Engineer: The target is bS16, a protein of the small ribosomal subunit. The site of interest spans a strand and neighbouring helices in its C-terminal half.

Target sequence: MLKIRLKRLGRKKKPSYKIVLMENLSKRDGKDVGEIGCYNPMEKSLVFKKDKLVKAIQHGAYPTDTVRHLIYRIINKSSEK

Starting antibody Fv: VH: EVQLVQSGAEVKKPGASVKVSCKASGYTITTQYTYWVRQAPGQGLEWIGEIFPRLDTRNFNEKFKSRATLTVDTSTSTAYLELSSLRSEDTAVYYCARLIDESYWGQGTLVTVSS VL: DIQMTQSPSSLSASVGDRVTITCKASQNIIDFLAWFQQKPGKAPKGLIYSADDLESGVPSRFSGSGSGTDFTLTISSLQPEDFATYYCQQDVGYPTTFGQGTKVEIK

The predicted pose of the binder on its target:
């Protein structure tokens, strides 16, 4: 089963993240199958490759709770009302 | 065959709200982005926002964020745009669309706001 | 916000002409650019996605090129049904934005 999760790339105090598709069968670091997007918490910028996201979801990939909450907080926070 | 069929034209007074429906067929609405775009008379295309139901996510143009509500009724495969506090400059044709890779557009819904 | 600037805003052309429309993004959008055609009173119709991928049923006289910030839509031999307004759209950054449109008119 494929998951959509964050993969940290930054160092020290300047973290950046990729949102990646990973195989659930990988027990160690997981083998990422493709990049779906990037998140920079310092700039509060989130970029999705929507074609990758749609295809992943249609093939049964599931976002981790971290990815779901990140999407909710950054993208949907002000539309919640 | 993919189709998006929108509700009919609406005439509203300033300060009212409008709710435009968009019934999707030929695909699973919950695993696609549904976009909302408007076009004022003689003007270009303006993105209002989008919804992706499987992830429960919505993105809005800041211009509309305080007045726009996007929902999907999965049982009827229908997306909705509700726009409140209407003004005369909200007079436009409102489209729903599926725009990832191959694109499909609803026929448009004219909303006229006049005092 | 990512601004999308089309050139020209309008043009006049004859059937059979080669038409080139450009779209410039204010920042790198990779290849997340689409082209749409719209005729008066009609919904837009998709032509190109991912900068150079032709949508199903779109005639091969339409082609797209470019990456990064500079993109081009080309109609190799203009036909009577191609007189319309054309829009580019980026869909990688929020808000999603469209170019202001290019009106192609009969000369």
């Amino acid at each position: 089963m494929l998951k959509i999760r964050l993969k940290r790339l930054g160092r020290k105090k300047k973290p950046s993240y990729k949102i990646v598709l990973m195989e659930n069968l990988s027990k160690r670091d997981g083998k990422d199958v493709g990049e779906i997007g990037c998140y920079n918490p310092m700039e509060k910028s989130l970029v999705f490759k929507k074609d990758k996201l749609v295809k992943a979801i249609q093939h049964g990939a599931y976002p981790t709770d971290t990815v779901r909450h990140l999407i909710y907080r950054i993208i949907n926070k002000s539309s919640e009302k | 065959e993919v189709q998006l069929v929108q509700s009919g034209a609406e005439v509203k007074k300033p300060g009212a709200s409008v709710k435009v429906s968009c019934k999707a067929s030929g695909y699973t609405i919950t695993t696609q982005y549904t976009y909302w775009v408007r076009q004022a008379p003689g003007q270009g295309l303006e993105w209002i926002g989008e919804i992706f139901p499987r992830l429960d996510t919505r993105n809005f143009n800041e211009k509309f964020k305080s007045r726009a509500t996007l929902t999907v009724d999965t049982s009827t495969s229908t997306a909705y745009l509700e726009l409140s506090s209407l003004r005369s400059e909200d007079t436009a044709v409102y489209y729903c669309a599926r725009l990832i890779d191959e694109s499909y557009w609803g026929q448009g819904t004219l909303v006229t706001v006049s005092s | 916000d990512i601004q999308m600037t089309q050139s020209p805003s309008s043009l006049s052309a004859s059937v059979g002409d080669r038409v080139t429309i450009t779209c410039k993004a204010s920042q790198n959008i990779i290849d997340f650019l689409a082209w749409f055609q719209q005729k008066p009173g009609k919904a837009p119709k998709g032509l190109i996605y991912s900068a150079d991928d032709l949508e199903s049923g779109v005639p091969s006289r339409f082609s797209g090129s470019g990456s990064g910030t500079d993109f081009t839509l080309t109609i190799s031999s203009l036909q009577p049904e191609d007189f319309a307004t054309y829009y580019c759209q980026q869909d990688v950054g929020y808000p999603t934005t469209f170019g202001q449109g290019t009106k192609v008119e009969i000369k």

Analyst: All structures and outcomes here are computed predictions, judged at the interface rather than measured. H: and L: mark the binder's heavy and light chains, target residues have no prefix, and numbering is sequential along each chain. The parent is the best design so far.

Engineer: Does the variant with H:Y33K, H:R54K and H:T57W bind more tightly or more loosely than the start?

Analyst: More loosely, by prediction. Neither design settles into a reliable pose, so contacts cannot explain the difference.

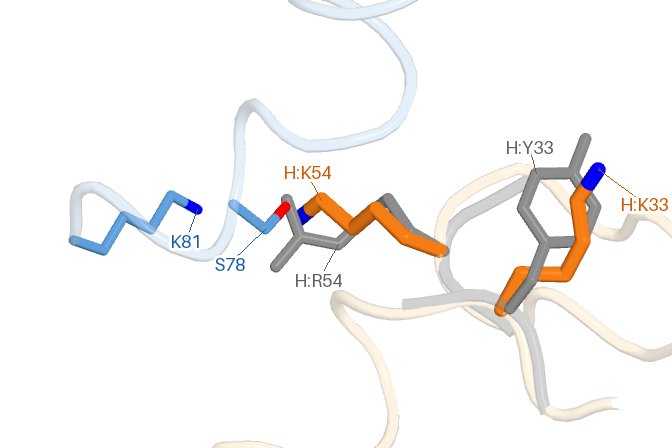
H:Y33K and H:R54K near S78 and K81, with the parent laid onto the variant's pose, old side chains gray, new ones orange and target residues blue. The close-ups each come from a single predicted structure, whose polar contacts are dashed; the text counts only contacts that most of the models share.

Engineer: What do H:F52Y and H:R54D do to affinity?

Analyst: They reduce predicted affinity. CDR-H2 gains a hydroxyl and reverses a charge, but its placement remains too uncertain to suggest a cause.

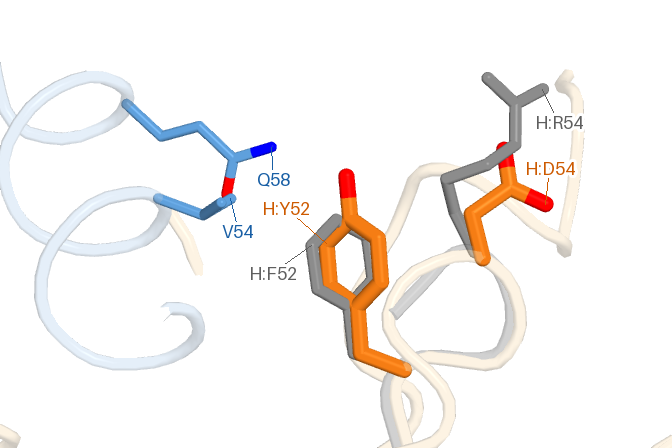
H:F52Y and H:R54D near V54 and Q58, with the parent laid onto the variant's pose.

Engineer: Would H:R54W with H:N59M make a stronger or weaker binder?

Analyst: A far stronger one in the model, and it becomes the parent. A credible pose appears, with H:W54 against I57 and Y62, and H:M59 against I75. Trading polar CDR-H2 side chains for hydrophobic ones probably suits these nonpolar surfaces, though the changes share the credit.

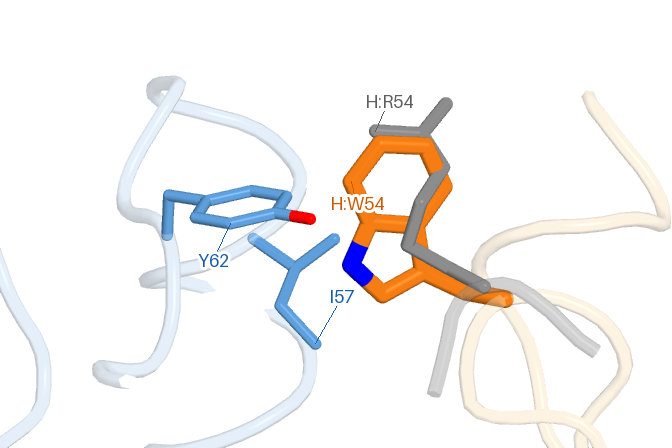
H:R54W beside I57 and Y62.

Engineer: Do H:W54R, H:M59N and H:E102D give better affinity than the parent has?

Analyst: No, far poorer predicted affinity, and the pose becomes uncertain. H:E102 has no lasting target contact, so the likelier cause is removing the side chains that cover I57, Y62 and I75.

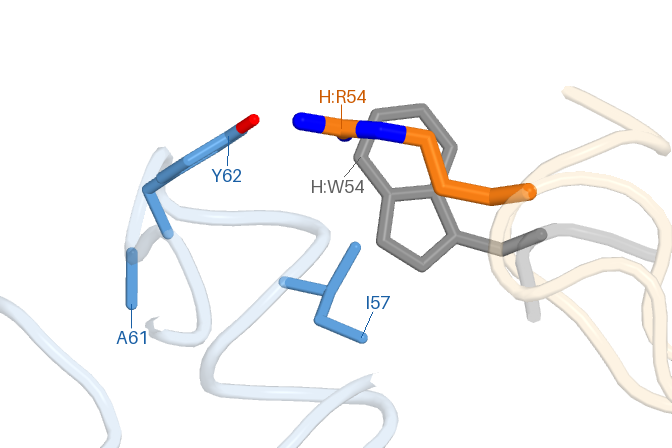
H:W54R beside I57, A61 and Y62.

Engineer: Is L:F32V neutral for binding?

Analyst: Yes, it is predicted to be about neutral, and the parent stays. The CDR-L1 phenylalanine rests on K49, which valine only grazes. A new salt bridge from L:D31 to K49 may compensate, along with packing of H:D56 against Y72 and H:M59 against S79.

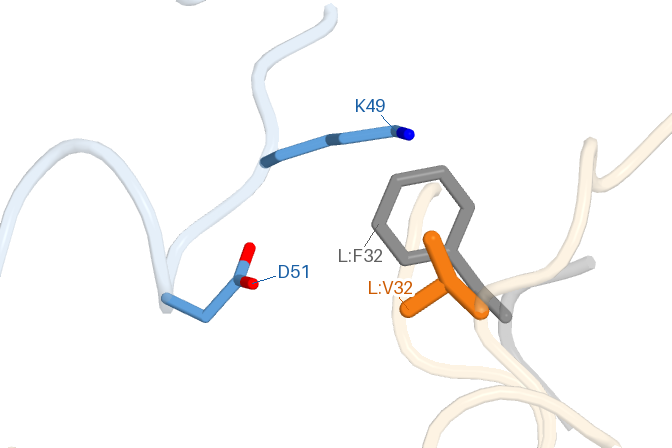
L:F32V beside K49 and D51.

Engineer: Is H:T31E with H:Y35V worth synthesizing for tighter binding?

Analyst: No, it is expected to bind far worse. In the parent's CDR-H1, H:T31 lies against I57 and hydrogen-bonds to Q58, while H:Y35 hydrogen-bonds to K50. The variant has no dependable pose. Glutamate may be unwelcome beside I57, and valine lacks tyrosine's hydroxyl.

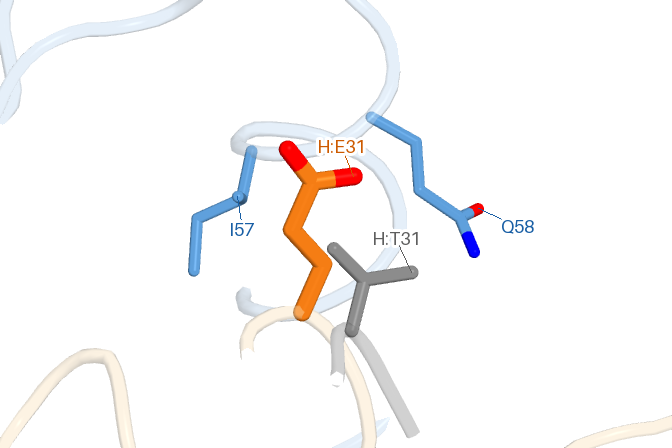
H:T31E beside I57 and Q58.

Engineer: Do H:T31L, H:Q32R and H:Y35H tighten or loosen binding?

Analyst: They loosen modelled binding greatly, leaving the pose unresolved. The parent's H:Q32 only brushes V54 and Q58. Leucine cannot reproduce threonine's bond to Q58, and histidine may fall short of K50, but any of the changes could be responsible.

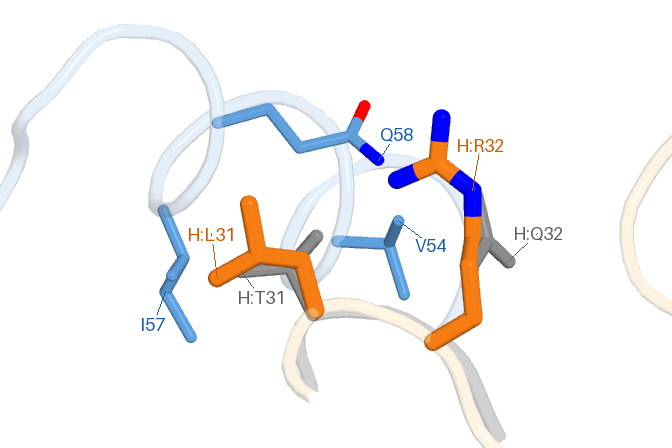
H:T31L and H:Q32R near V54, I57 and Q58, with the variant laid onto the parent's pose.

Engineer: What does L:G93T do to affinity?

Analyst: It leaves predicted affinity about the same and is not kept. This CDR-L3 glycine has no stable contact, while threonine lightly touches L46 and V47. Backbone hydrogen bonds form from L:V92 to F48 and H:W54 to R68. L:Y94 gains packing against L46 but loses its bond to K50, so the effects may cancel.

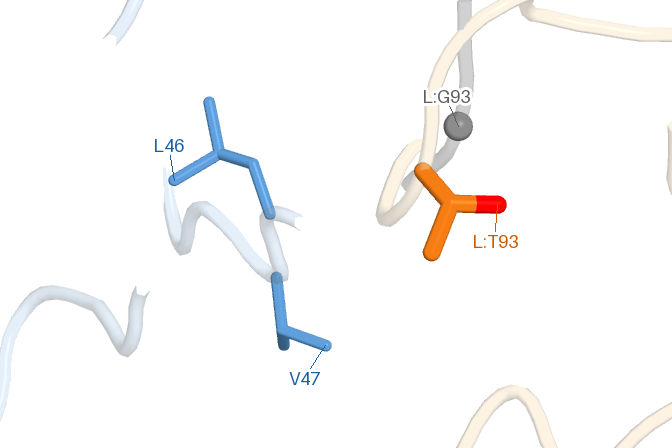
L:G93T beside L46 and V47.

Engineer: Would you call the variant with H:M59I and H:D101H stronger or weaker?

Analyst: Far weaker, as computed, with no trustworthy pose. In CDR-H3, H:D101 sits near the similarly charged D51, so replacing it could ease repulsion. Any such relief seems outweighed, perhaps because histidine fits poorly or branched isoleucine cannot meet I75 as flexible methionine does.

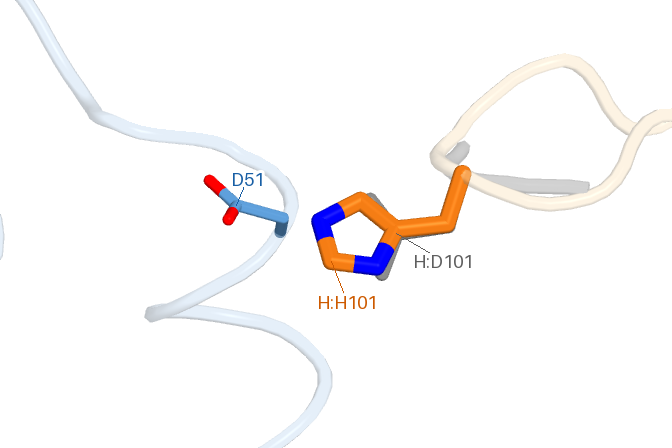
H:D101H near D51, with the variant laid onto the parent's pose.

Engineer: Do H:Y33E and L:Y94D improve on the parent's affinity?

Analyst: No, predicted affinity is far poorer, and the pose is no longer clear. H:Y33 lies against K50 and V54, while L:Y94 both touches and hydrogen-bonds to K50. Acids could attract lysine's charged tip, but probably cannot replace rings along its hydrocarbon stem.

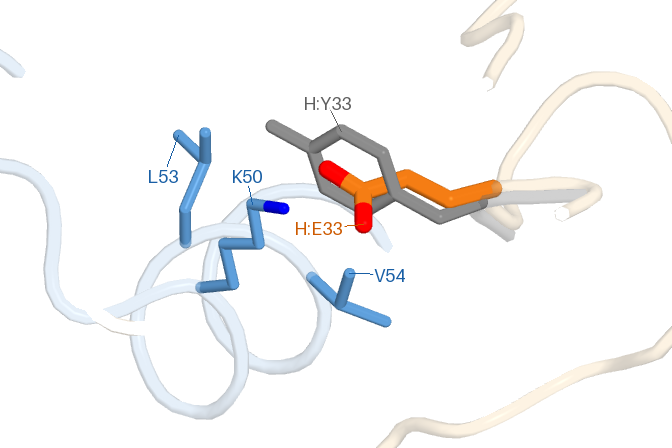
H:Y33E near K50, L53 and V54, with the variant laid onto the parent's pose.

Engineer: Is H:Y33Q alone a neutral change?

Analyst: No, it is predicted to be highly detrimental. Replacing this one ring on K50 and V54 leaves no reliable pose. Glutamine is uncharged and can still hydrogen-bond, which suggests that tyrosine's broad packing surface is what matters.

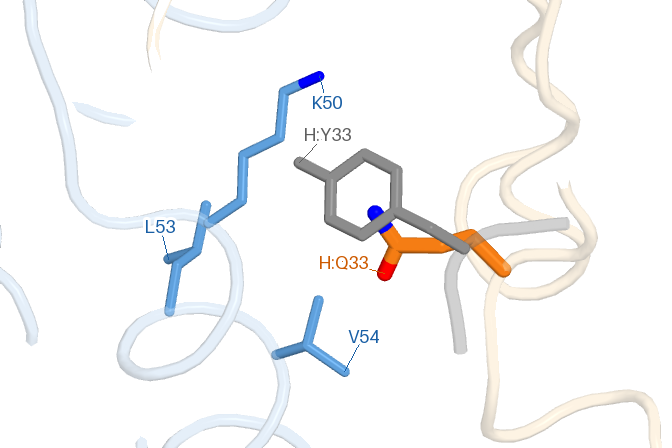
H:Y33Q beside K50, L53 and V54.

Engineer: Is a variant with L:I30D, L:G93T and L:P95T worth making for tighter binding?

Analyst: Likely yes: it is predicted to bind better and becomes the parent. Unlike glycine, L:T93 sits against F48 and hydrogen-bonds to its backbone. L:Y94 bonds to the backbone of L46, and the H:R58 backbone to N76, while H:Y35 and L:Y94 lose their bonds to K50.

The other changed positions have no persistent contact before or after. Since L:G93T alone is about neutral, they probably help indirectly, perhaps because removing proline lets CDR-L3 settle along the strand.

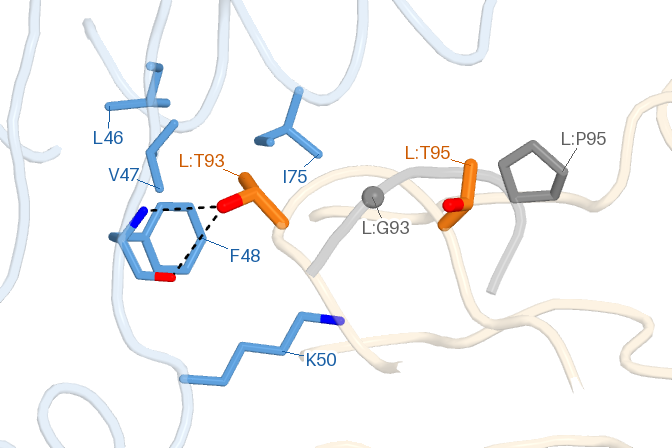
L:G93T and L:P95T near L46, V47, F48, K50 and I75, with the previous parent laid onto the new pose.

Engineer: With H:T57R, H:D101N and L:Y94S, is binding tighter or looser?

Analyst: Far looser, the prediction says. H:T57 rests on I75, whereas arginine only skims I75 and N76. Asparagine removes the repulsion from D51, but also the salt bridge that H:D101 makes with K55 in this parent. Serine gives up L:Y94's bond to L46 and its packing against L46, I74, I75 and S78.

H:Y35 regains K50, but H:D56 leaves Y72, and both H:D56 and H:R58 lose backbone bonds to N76. No single change can be blamed.

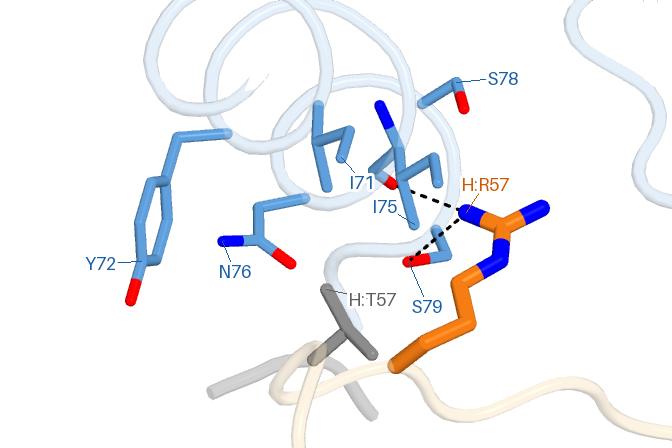
H:T57R beside I71, Y72, I75, N76, S78 and S79.

Engineer: How do H:Y33A and H:W54L affect affinity?

Analyst: They sharply reduce computed affinity. Alanine loses tyrosine's contacts with K50 and V54. Leucine still meets I57 and P63, as tryptophan does in this parent, but the backbone bond to R68 disappears. H:F52 also leaves L53, and H:R58 loses its backbone bond to S79. Given H:Y33Q, the missing tyrosine probably contributes.

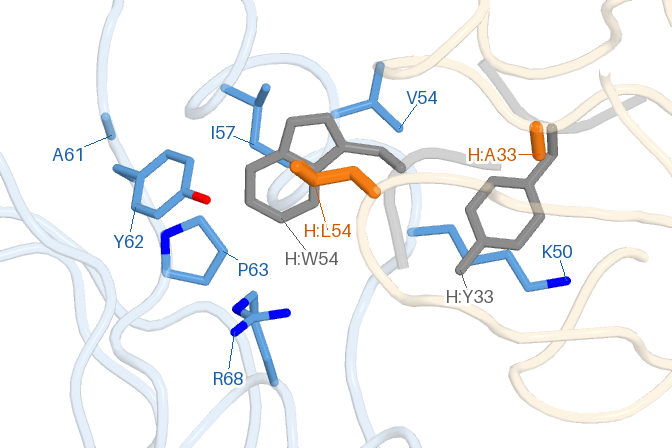
H:W54L and H:Y33A near K50, V54, I57, P63 and R68.

Engineer: Would H:L55F make the binder stronger or weaker?

Analyst: Stronger, by prediction, and it is carried forward. Leucine contacts only I71, while phenylalanine also reaches L53, I57, P63 and R68. The larger ring appears to fill a mostly hydrophobic hollow between the helices. Elsewhere, the L:V92 backbone gains a hydrogen bond to K50, and H:F52 loses contact with I57.

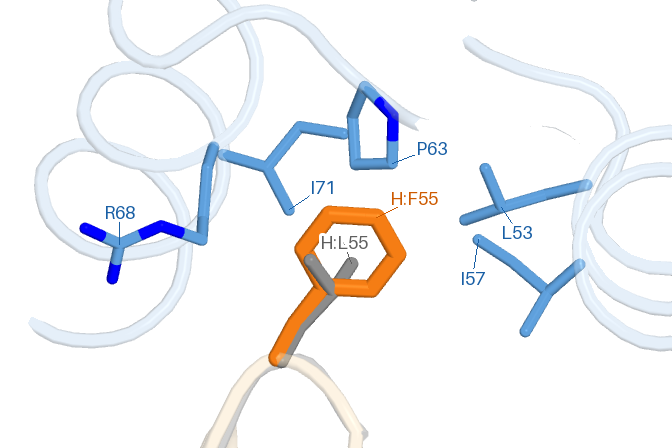
H:L55F among L53, I57, P63, R68 and I71.

Engineer: Do H:D56S and H:T57S give better affinity than the parent has?

Analyst: No, far poorer modelled affinity. H:S56 stays against Y72 but lacks the parent's backbone bond to N76. H:T57 touches I71, I75 and N76, whereas serine, a methyl group smaller, keeps only I75. Contacts from H:M59 to S79, L:V92 to K50 and L:Y94 to S78 also vanish, suggesting a wider shift.

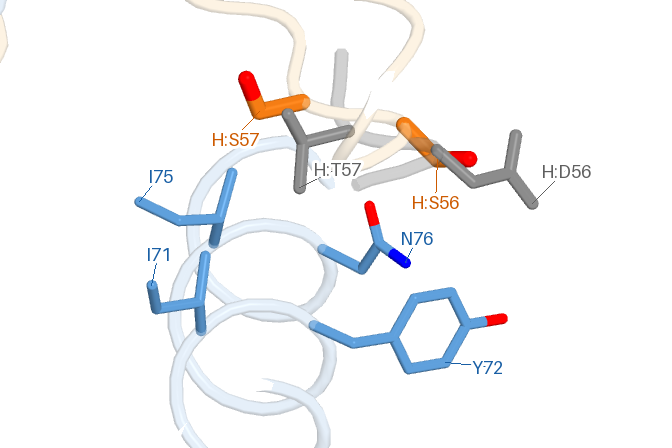
H:T57S and H:D56S beside I71, Y72, I75 and N76.

Engineer: Which design is best overall?

Analyst: The one carrying H:R54W, H:L55F, H:N59M, L:I30D, L:G93T and L:P95T. It has a confidently modelled interface and is predicted to bind far better than the start.

Its sequence is: VH: EVQLVQSGAEVKKPGASVKVSCKASGYTITTQYTYWVRQAPGQGLEWIGEIFPWFDTRMFNEKFKSRATLTVDTSTSTAYLELSSLRSEDTAVYYCARLIDESYWGQGTLVTVSS VL: DIQMTQSPSSLSASVGDRVTITCKASQNIDDFLAWFQQKPGKAPKGLIYSADDLESGVPSRFSGSGSGTDFTLTISSLQPEDFATYYCQQDVTYTTTFGQGTKVEIK

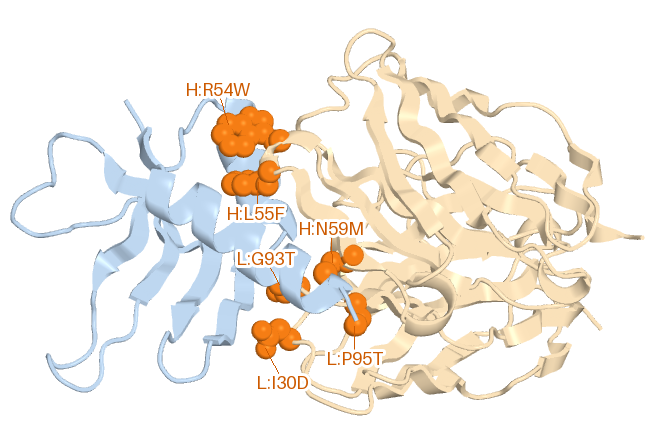
The final complex, with the target pale blue, the binder pale orange and side chains that differ from the start as orange spheres.

Engineer: What does this target want from a binder?

Analyst: The predictions favor hydrophobic coverage of its helices by CDR-H2: aromatic H:W54 and H:F55 around I57 and P63, with H:T57 and H:M59 on I75 and backbone bonds to N76 and S79. They favor tyrosine at H:33 against K50 and V54, while H:E50 and L:D91 pair with K50's charge. Along the strand, they favor side chains that both pack and hydrogen-bond to the target's backbone, as L:T93 and L:Y94 do.

Single changes support H:Y33 and H:F55 most directly and suggest that L:32 tolerates a smaller side chain. The other preferences rest on combined changes or contacts alone. The predictions disfavor swapping H:Y33 or L:Y94 for small or polar residues, and trimming H:D56 and H:T57 together. They also give no support for replacing H:D101 merely because it lies near D51, since it pairs with K55 as well.